Mutating a minibinder against MraZ

An isoleucine on a loop of MraZ, a transcriptional regulator from the PVC group of bacteria, sits where two helices of a 90-residue minibinder meet the target. Acidic residues follow it, and nearby target helices offer both nonpolar and basic side chains. All structures and binding outcomes here come from computation, not measurement.

Target: MDGMEQGVFVGTYRHALDPKRRLTIPSEWRALMAETNRVYVIPGIEERCLYVYTAQEMTRRMQKVRDLSVADEKARTLLRQVASQASSAVWDSQGRIRINDALLEHAGIEAQVVLSGAFFRFEVWSPGEFDRVSRESAEGGLAEAARYAGF

Starting binder: DRFLAAQASFFVVDFLDEPDASARFRRRFKRRFIRLWRRARRDGNEEAFDLLRRAARLFRRFRGGDEDDVEDFLRRLERGDDDFDDFFDQ

Computed backbone of the complex, before any changes:
Amino acid sequence: MDGMEQGVFVGTYRHALDPKRRLTIPSEWRALMAETNRVYVIPGIEERCLYVYTAQEMTRRMQKVRDLSVADEKARTLLRQVASQASSAVWDSQGRIRINDALLEHAGIEAQVVLSGAFFRFEVWSPGEFDRVSRESAEGGLAEAARYAGF
Amino acid sequence: DRFLAAQASFFVVDFLDEPDASARFRRRFKRRFIRLWRRARRDGNEEAFDLLRRAARLFRRFRGGDEDDVEDFLRRLERGDDDFDDFFDQ
């Protein structure tokens, strides 16, 4: 999806975790979330990374599930399952967020992070994994498609 | 695998958010589905199985397939059959 210019996460940021293993959400991105300091963190399936969604975006996604479920008891069960599996985190007054160790381990994150904007969300990567995936996309001749798709 | 149910849940949510019919979408969906299914089988994770069955049904529903195709596919998967191409390419 291209052309999403307003209220979107763009750019790439690199930094070290602090001594308490917290990362810093850029102030530009925090401004996009002015109504809340809560985000939802989802581990990648194929990619060793973390997807981070705003509360607003997660609500929008759950509304689509809800709209499918109005007359379908199986879809209501799906909503319950998704809600029970959600992992959230809050950032503090200095924009720092602590992601639990199991999620960081999933993403292979030790001391350094790459925060990569993906329009509706941002992604948290280890530098090694981020660079590897970026190189492989370029080698596949699909850098254009990958510029909007972490899917 | 402590994240399997979460990953399966959000795999379904991701599909519902953008059910794209392109060949690229189908290949990505297939890869993710198979990866999650094999992990669920290894762990005996019934919650993940249930979510993945739902994902397969949604995939076929959005493409006009019937329920019998989905159930046959799921039976083959449970036997350990790794031939997924007909299901995801149709």

Mutated positions always belong to the binder. The parent is the best design so far.

1. The mutations are R to K at position 28, L to F at 36, E to A at 47 and D to R at 50. R28 grazes target E46, L36 rests on target I45, E47 hydrogen-bonds to target Q85, and D50 brushes target Q81. The variant is predicted to weaken binding greatly. F36 still meets I45, but A47 cannot make the hydrogen bond, and the binder shifts, bringing its R61 unfavorably near target K74.

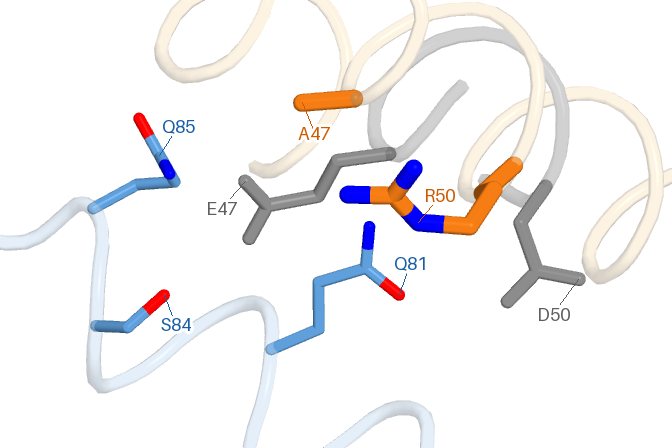
E to A at 47 and D to R at 50 near target Q81, S84 and Q85, with old side chains gray, new ones orange and target residues blue. These views use one predicted model apiece and draw its polar contacts as dashes; some don't hold up in repeat predictions, and the text doesn't count them.

2. A to S at position 5, V to F at 13 and E to K at 47 replace contacts with, respectively, target Q85, the target's R61, M62 and V82, and Q85 again. The predicted effect is strongly negative, and no reliable complex emerges. A phenyl ring may be too bulky for the valine's space.

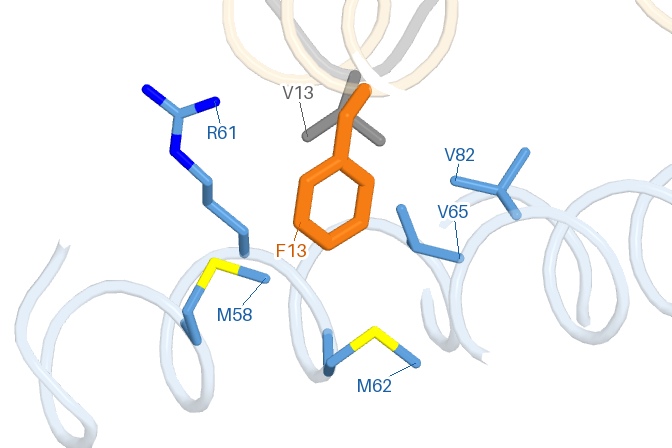
V to F at 13, with target M58, R61, M62, V65 and V82.

3. This variant has D to Y at position 14, R to E at 35 and E to R at 47. D14 forms a salt bridge with target R61, R35 lies against target I45 and E46, and E47 bonds to target Q85. Predicted binding weakens sharply, with no dependable placement. Removing a salt bridge and putting an acid beside target E46 could both hurt.

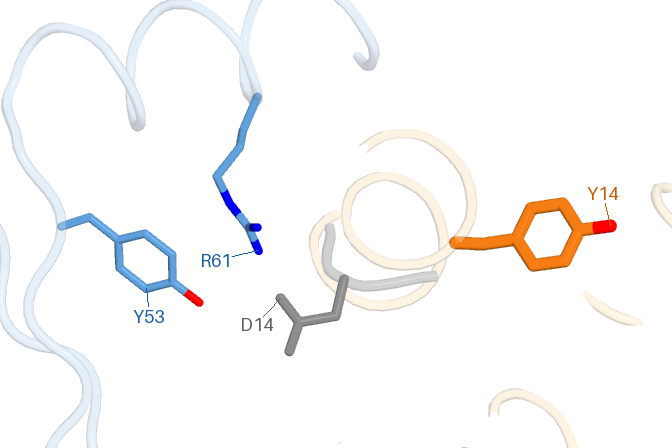
D to Y at 14, overlaid on the parent's pose, with target Y53 and R61.

4. Next come F to Y at positions 3 and 11 and L to H at 51. F3 nestles among target P43, A102, L103 and H106, F11 touches target I45, and L51 meets target Q81. The predicted effect is large and negative, leaving the binding mode uncertain. Each mutation adds polarity, which may spoil nonpolar packing.

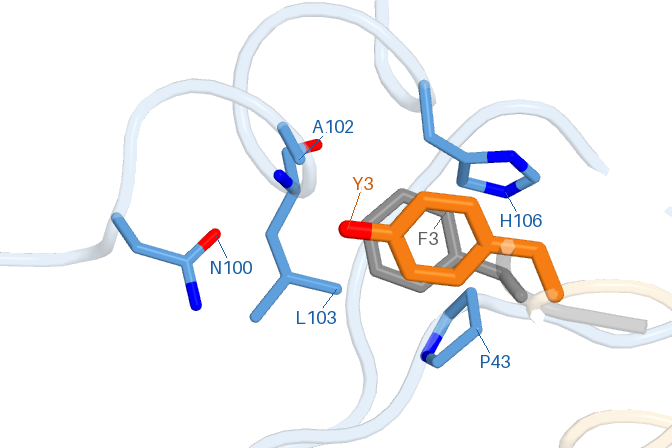
F to Y at 3, with target P43, A102, L103 and H106.

5. The mutations are S to A at position 9, D to R at 43 and R to L at 54. S9 touches target V82, D43 has no lasting contact, and R54 lies along target K74 and T77, hydrogen-bonding to the K74 backbone. The variant is predicted to strengthen binding and becomes the parent. L54 packs against target K74 and L78, while A9 only skims the surface. Leucine plausibly suits this patch by covering L78 without bringing positive charge near a lysine.

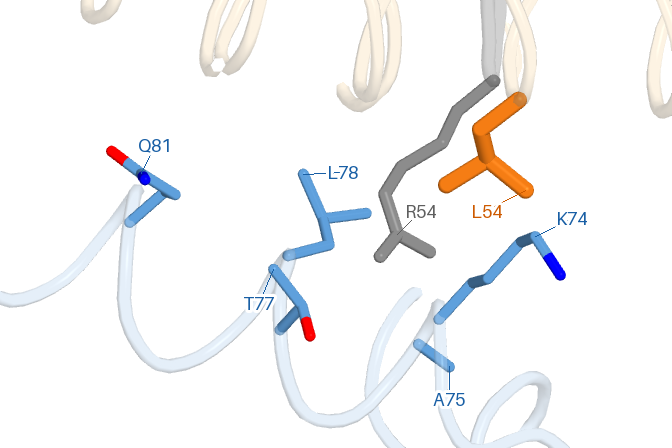
R to L at 54, with target K74, T77, L78 and Q81.

6. Here the binder takes L to F at position 16, R to N at 28 and L to K at 51. L16 contacts target V65 and L68, R28 grazes target E46, and L51 now rests on target L78 and Q81. Binding is predicted to weaken considerably. F16 keeps its neighbors, but N28 loses touch and K51 gives up L78, suggesting a cost to charge at that nonpolar spot.

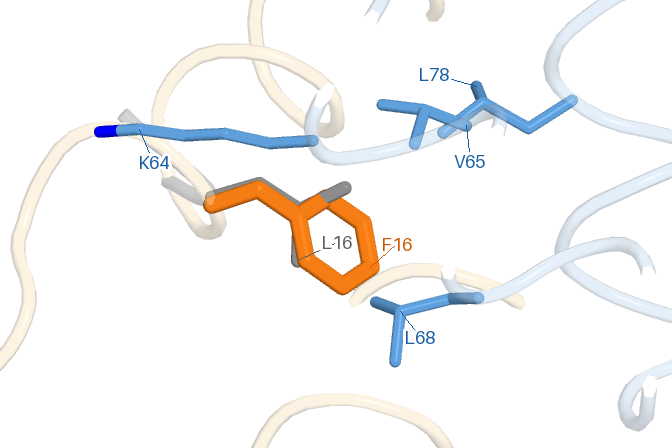
L to F at 16, with target K64, V65, L68 and L78.

7. This variant combines D to M at position 17, E to Q at 18, R to F at 28 and R to E at 53. D17 pairs with target R60 and R61 but sits near the like-charged target E57. R28 brushes target E46, and the others make no stable contact. The predicted effect is positive, and all four are carried forward. M17 lies along target R60, R61 and K64, F28 reaches target Y148, and E53 forms a salt bridge with target K74. Methionine probably exploits the hydrocarbon stems of those basic residues while escaping repulsion, though the credit cannot be divided.

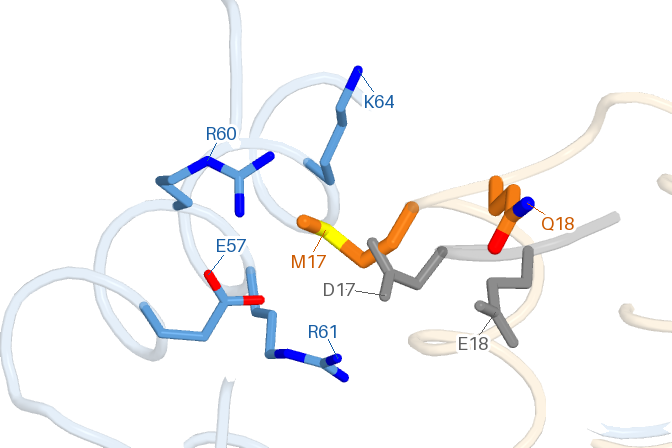
D to M at 17 and E to Q at 18, with target E57, R60, R61 and K64.

8. The mutations are R to K at position 2, Q to A at 7 and E to D at 47. R2 touches target A102, Q7 hydrogen-bonds to the backbone of target G44 and I45, and E47 now engages target T77, R80 and Q81. A large weakening of binding is predicted. K2 keeps its contact, but A7 loses the backbone bonds, and D47 holds Q81 without the R80 salt bridge. Both shorter side chains seem to lack reach.

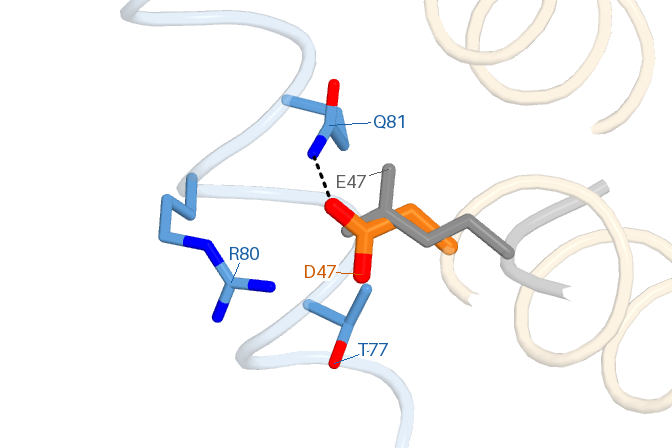
E to D at 47, with target T77, R80 and Q81.

9. F to P at position 10 comes with R to F at 24 and F to I at 28. F10 sits among target I42, I45, V82, Q85 and A86, R24 skims target R147, and F28 meets target Y148. The predicted effect is heavily negative, with no convincing pose. Proline removes a central ring and likely disrupts the first helix.

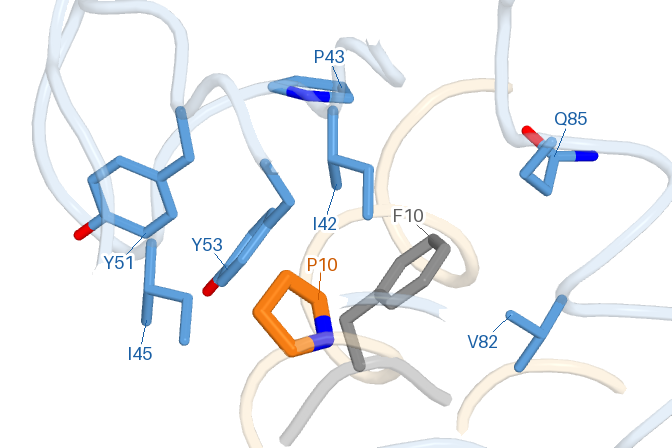
F to P at 10, with target I42, I45, V82 and Q85.

10. This variant carries F to I at position 3, M to E at 17 and F to L at 28. F3 packs between target P43 and H106, M17 covers target R60, R61 and K64, and F28 touches target Y148. It is predicted to weaken binding. I3 keeps the same partners, but L28 loses Y148. E17 forms salt bridges with R60 and R61, perhaps offset by renewed repulsion from target E57.

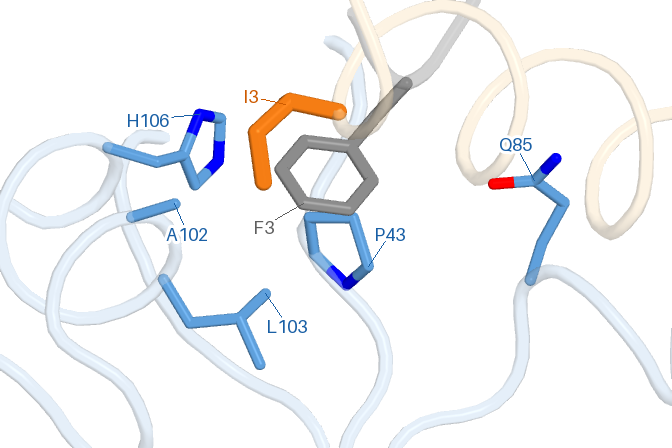
F to I at 3, with target P43, A102, L103 and H106.

11. The mutations are F to W at position 11, L to I at 16 and L to D at 36. F11 and L36 lightly touch target I45, and L16 meets target K64 and L68. Predicted binding weakens markedly, and no trustworthy complex forms. Extra bulk or charge beside I45 may be responsible.

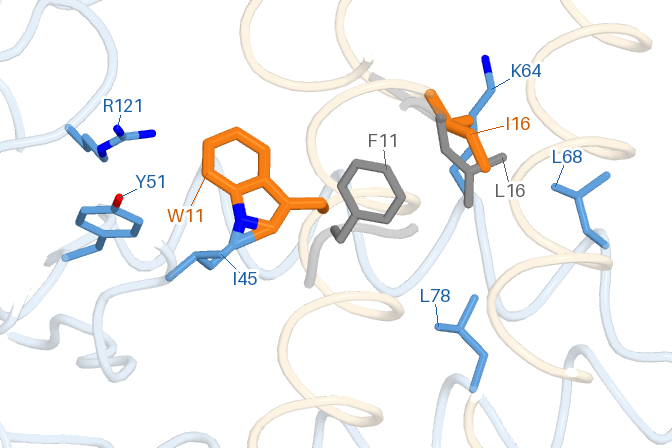
L to I at 16 and F to W at 11, with target I45, K64 and L68.

12. Next are F to Y at position 3, A to M at 5, R to F at 24 and R to K at 39. F3 adjoins target L103 and H106, A5 touches target Q81, and the arginines graze target R147 and I45, respectively. The predicted effect is strongly negative. Y3 hydrogen-bonds to the L103 backbone, M5 adds target Q85, and F24 finds target A145. Losses elsewhere, including Q7's bond to the I45 backbone, may outweigh these gains.

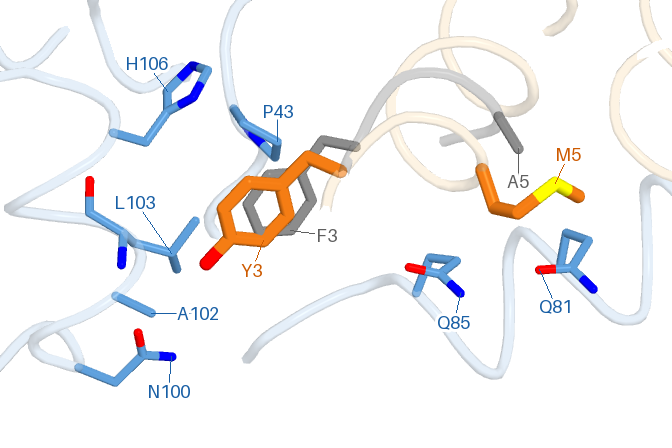
F to Y at 3 and A to M at 5, with target P43, Q81, Q85, L103 and H106.

13. The binder takes Q to M at position 7, R to Q at 31, L to Y at 36 and E to Y at 47. Q7 bonds to the target's loop backbone, R31 pairs with target E46, L36 brushes target I45, and E47 pairs with target R80. Binding is predicted to weaken greatly, and the pose is unresolved. Stripping these polar anchors together is a likely cause.

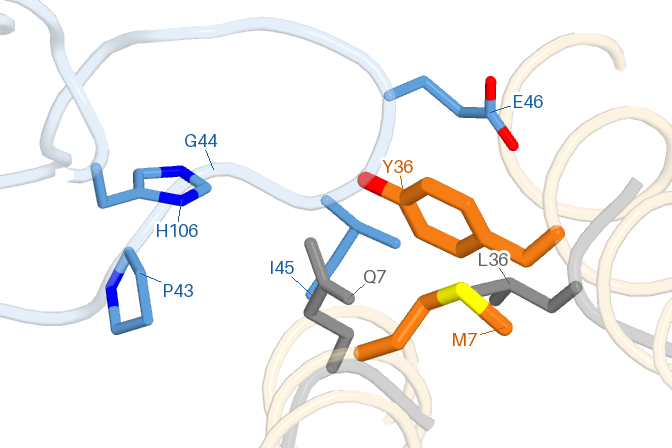
Q to M at 7 and L to Y at 36, with target P43, G44, I45 and E46.

14. The mutations are Q to Y at position 7, L to F at 51 and L to I at 54. Q7 holds the backbone of target G44 and I45, and the leucines flank target L78. The predicted effect is again very negative, with no credible docking. Rings and a differently branched side chain may fit these spaces poorly.

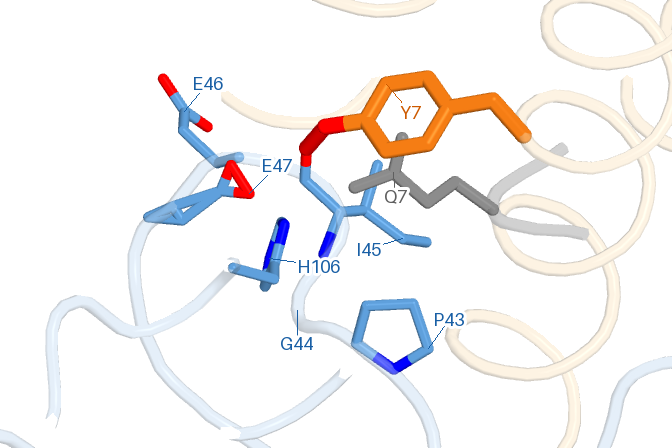
Q to Y at 7, with target P43, G44, I45 and E46.

15. This variant has F to L at position 15, A to L at 21 and R to E at 57, where none of the old residues steadily touches the target. It is predicted to strengthen binding and becomes the parent. The new residues make no lasting contact either, so direct contacts do not explain the gain. Binder Q18 and R24 now pack against target F151, hinting at an indirect effect.

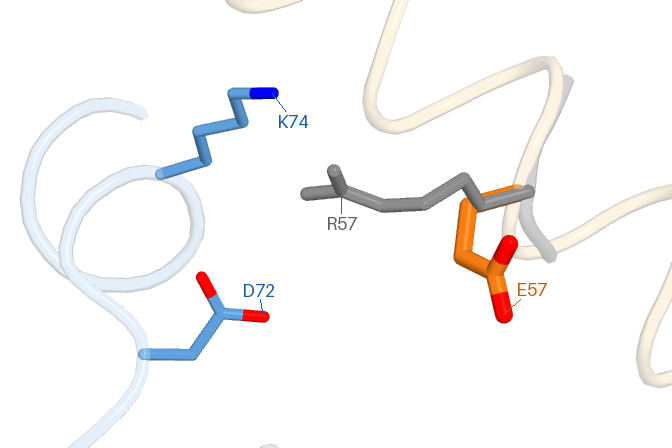
R to E at 57, with target D72 and K74.

The best design carries the mutations of variants 5, 7 and 15. Its modelled interface is confident, and it is predicted to bind far more strongly than the starting binder.

Final binder: DRFLAAQAAFFVVDLLMQPDLSARFRRFFKRRFIRLWRRARRRGNEEAFDLLELAAELFRRFRGGDEDDVEDFLRRLERGDDDFDDFFDQ

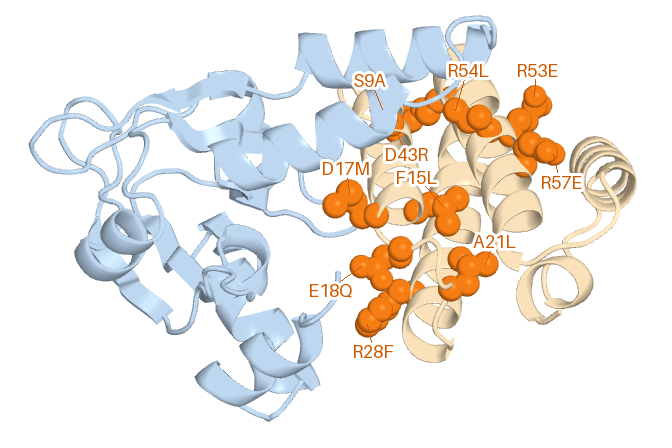
The final complex, with the target pale blue, the binder pale orange and mutated side chains as orange spheres.

Mutations always came in groups, so preferences at single positions remain inferences. The predictions favor phenylalanine at binder position 3, against target P43 and L103, and at 10, against target I42 and V82. They favor leucines at 51 and 54 around target L78, V13 and L16 along the target helix from R61 to L68, and uncharged methionine at 17. Binder F25 and F28 add aromatic packing on target F151.

The favored polar anchors are binder Q7 on the backbone of target G44 and I45, and binder R31, R32 and R35 at target E46. Acids at binder positions 14, 47 and 53 pair with target R61, R80 and K74, respectively. The predictions argue against shortening the side chains at 7 and 47, placing acids near target E46 or E57, putting proline in the first helix, and adding bulk or polarity to the nonpolar contacts.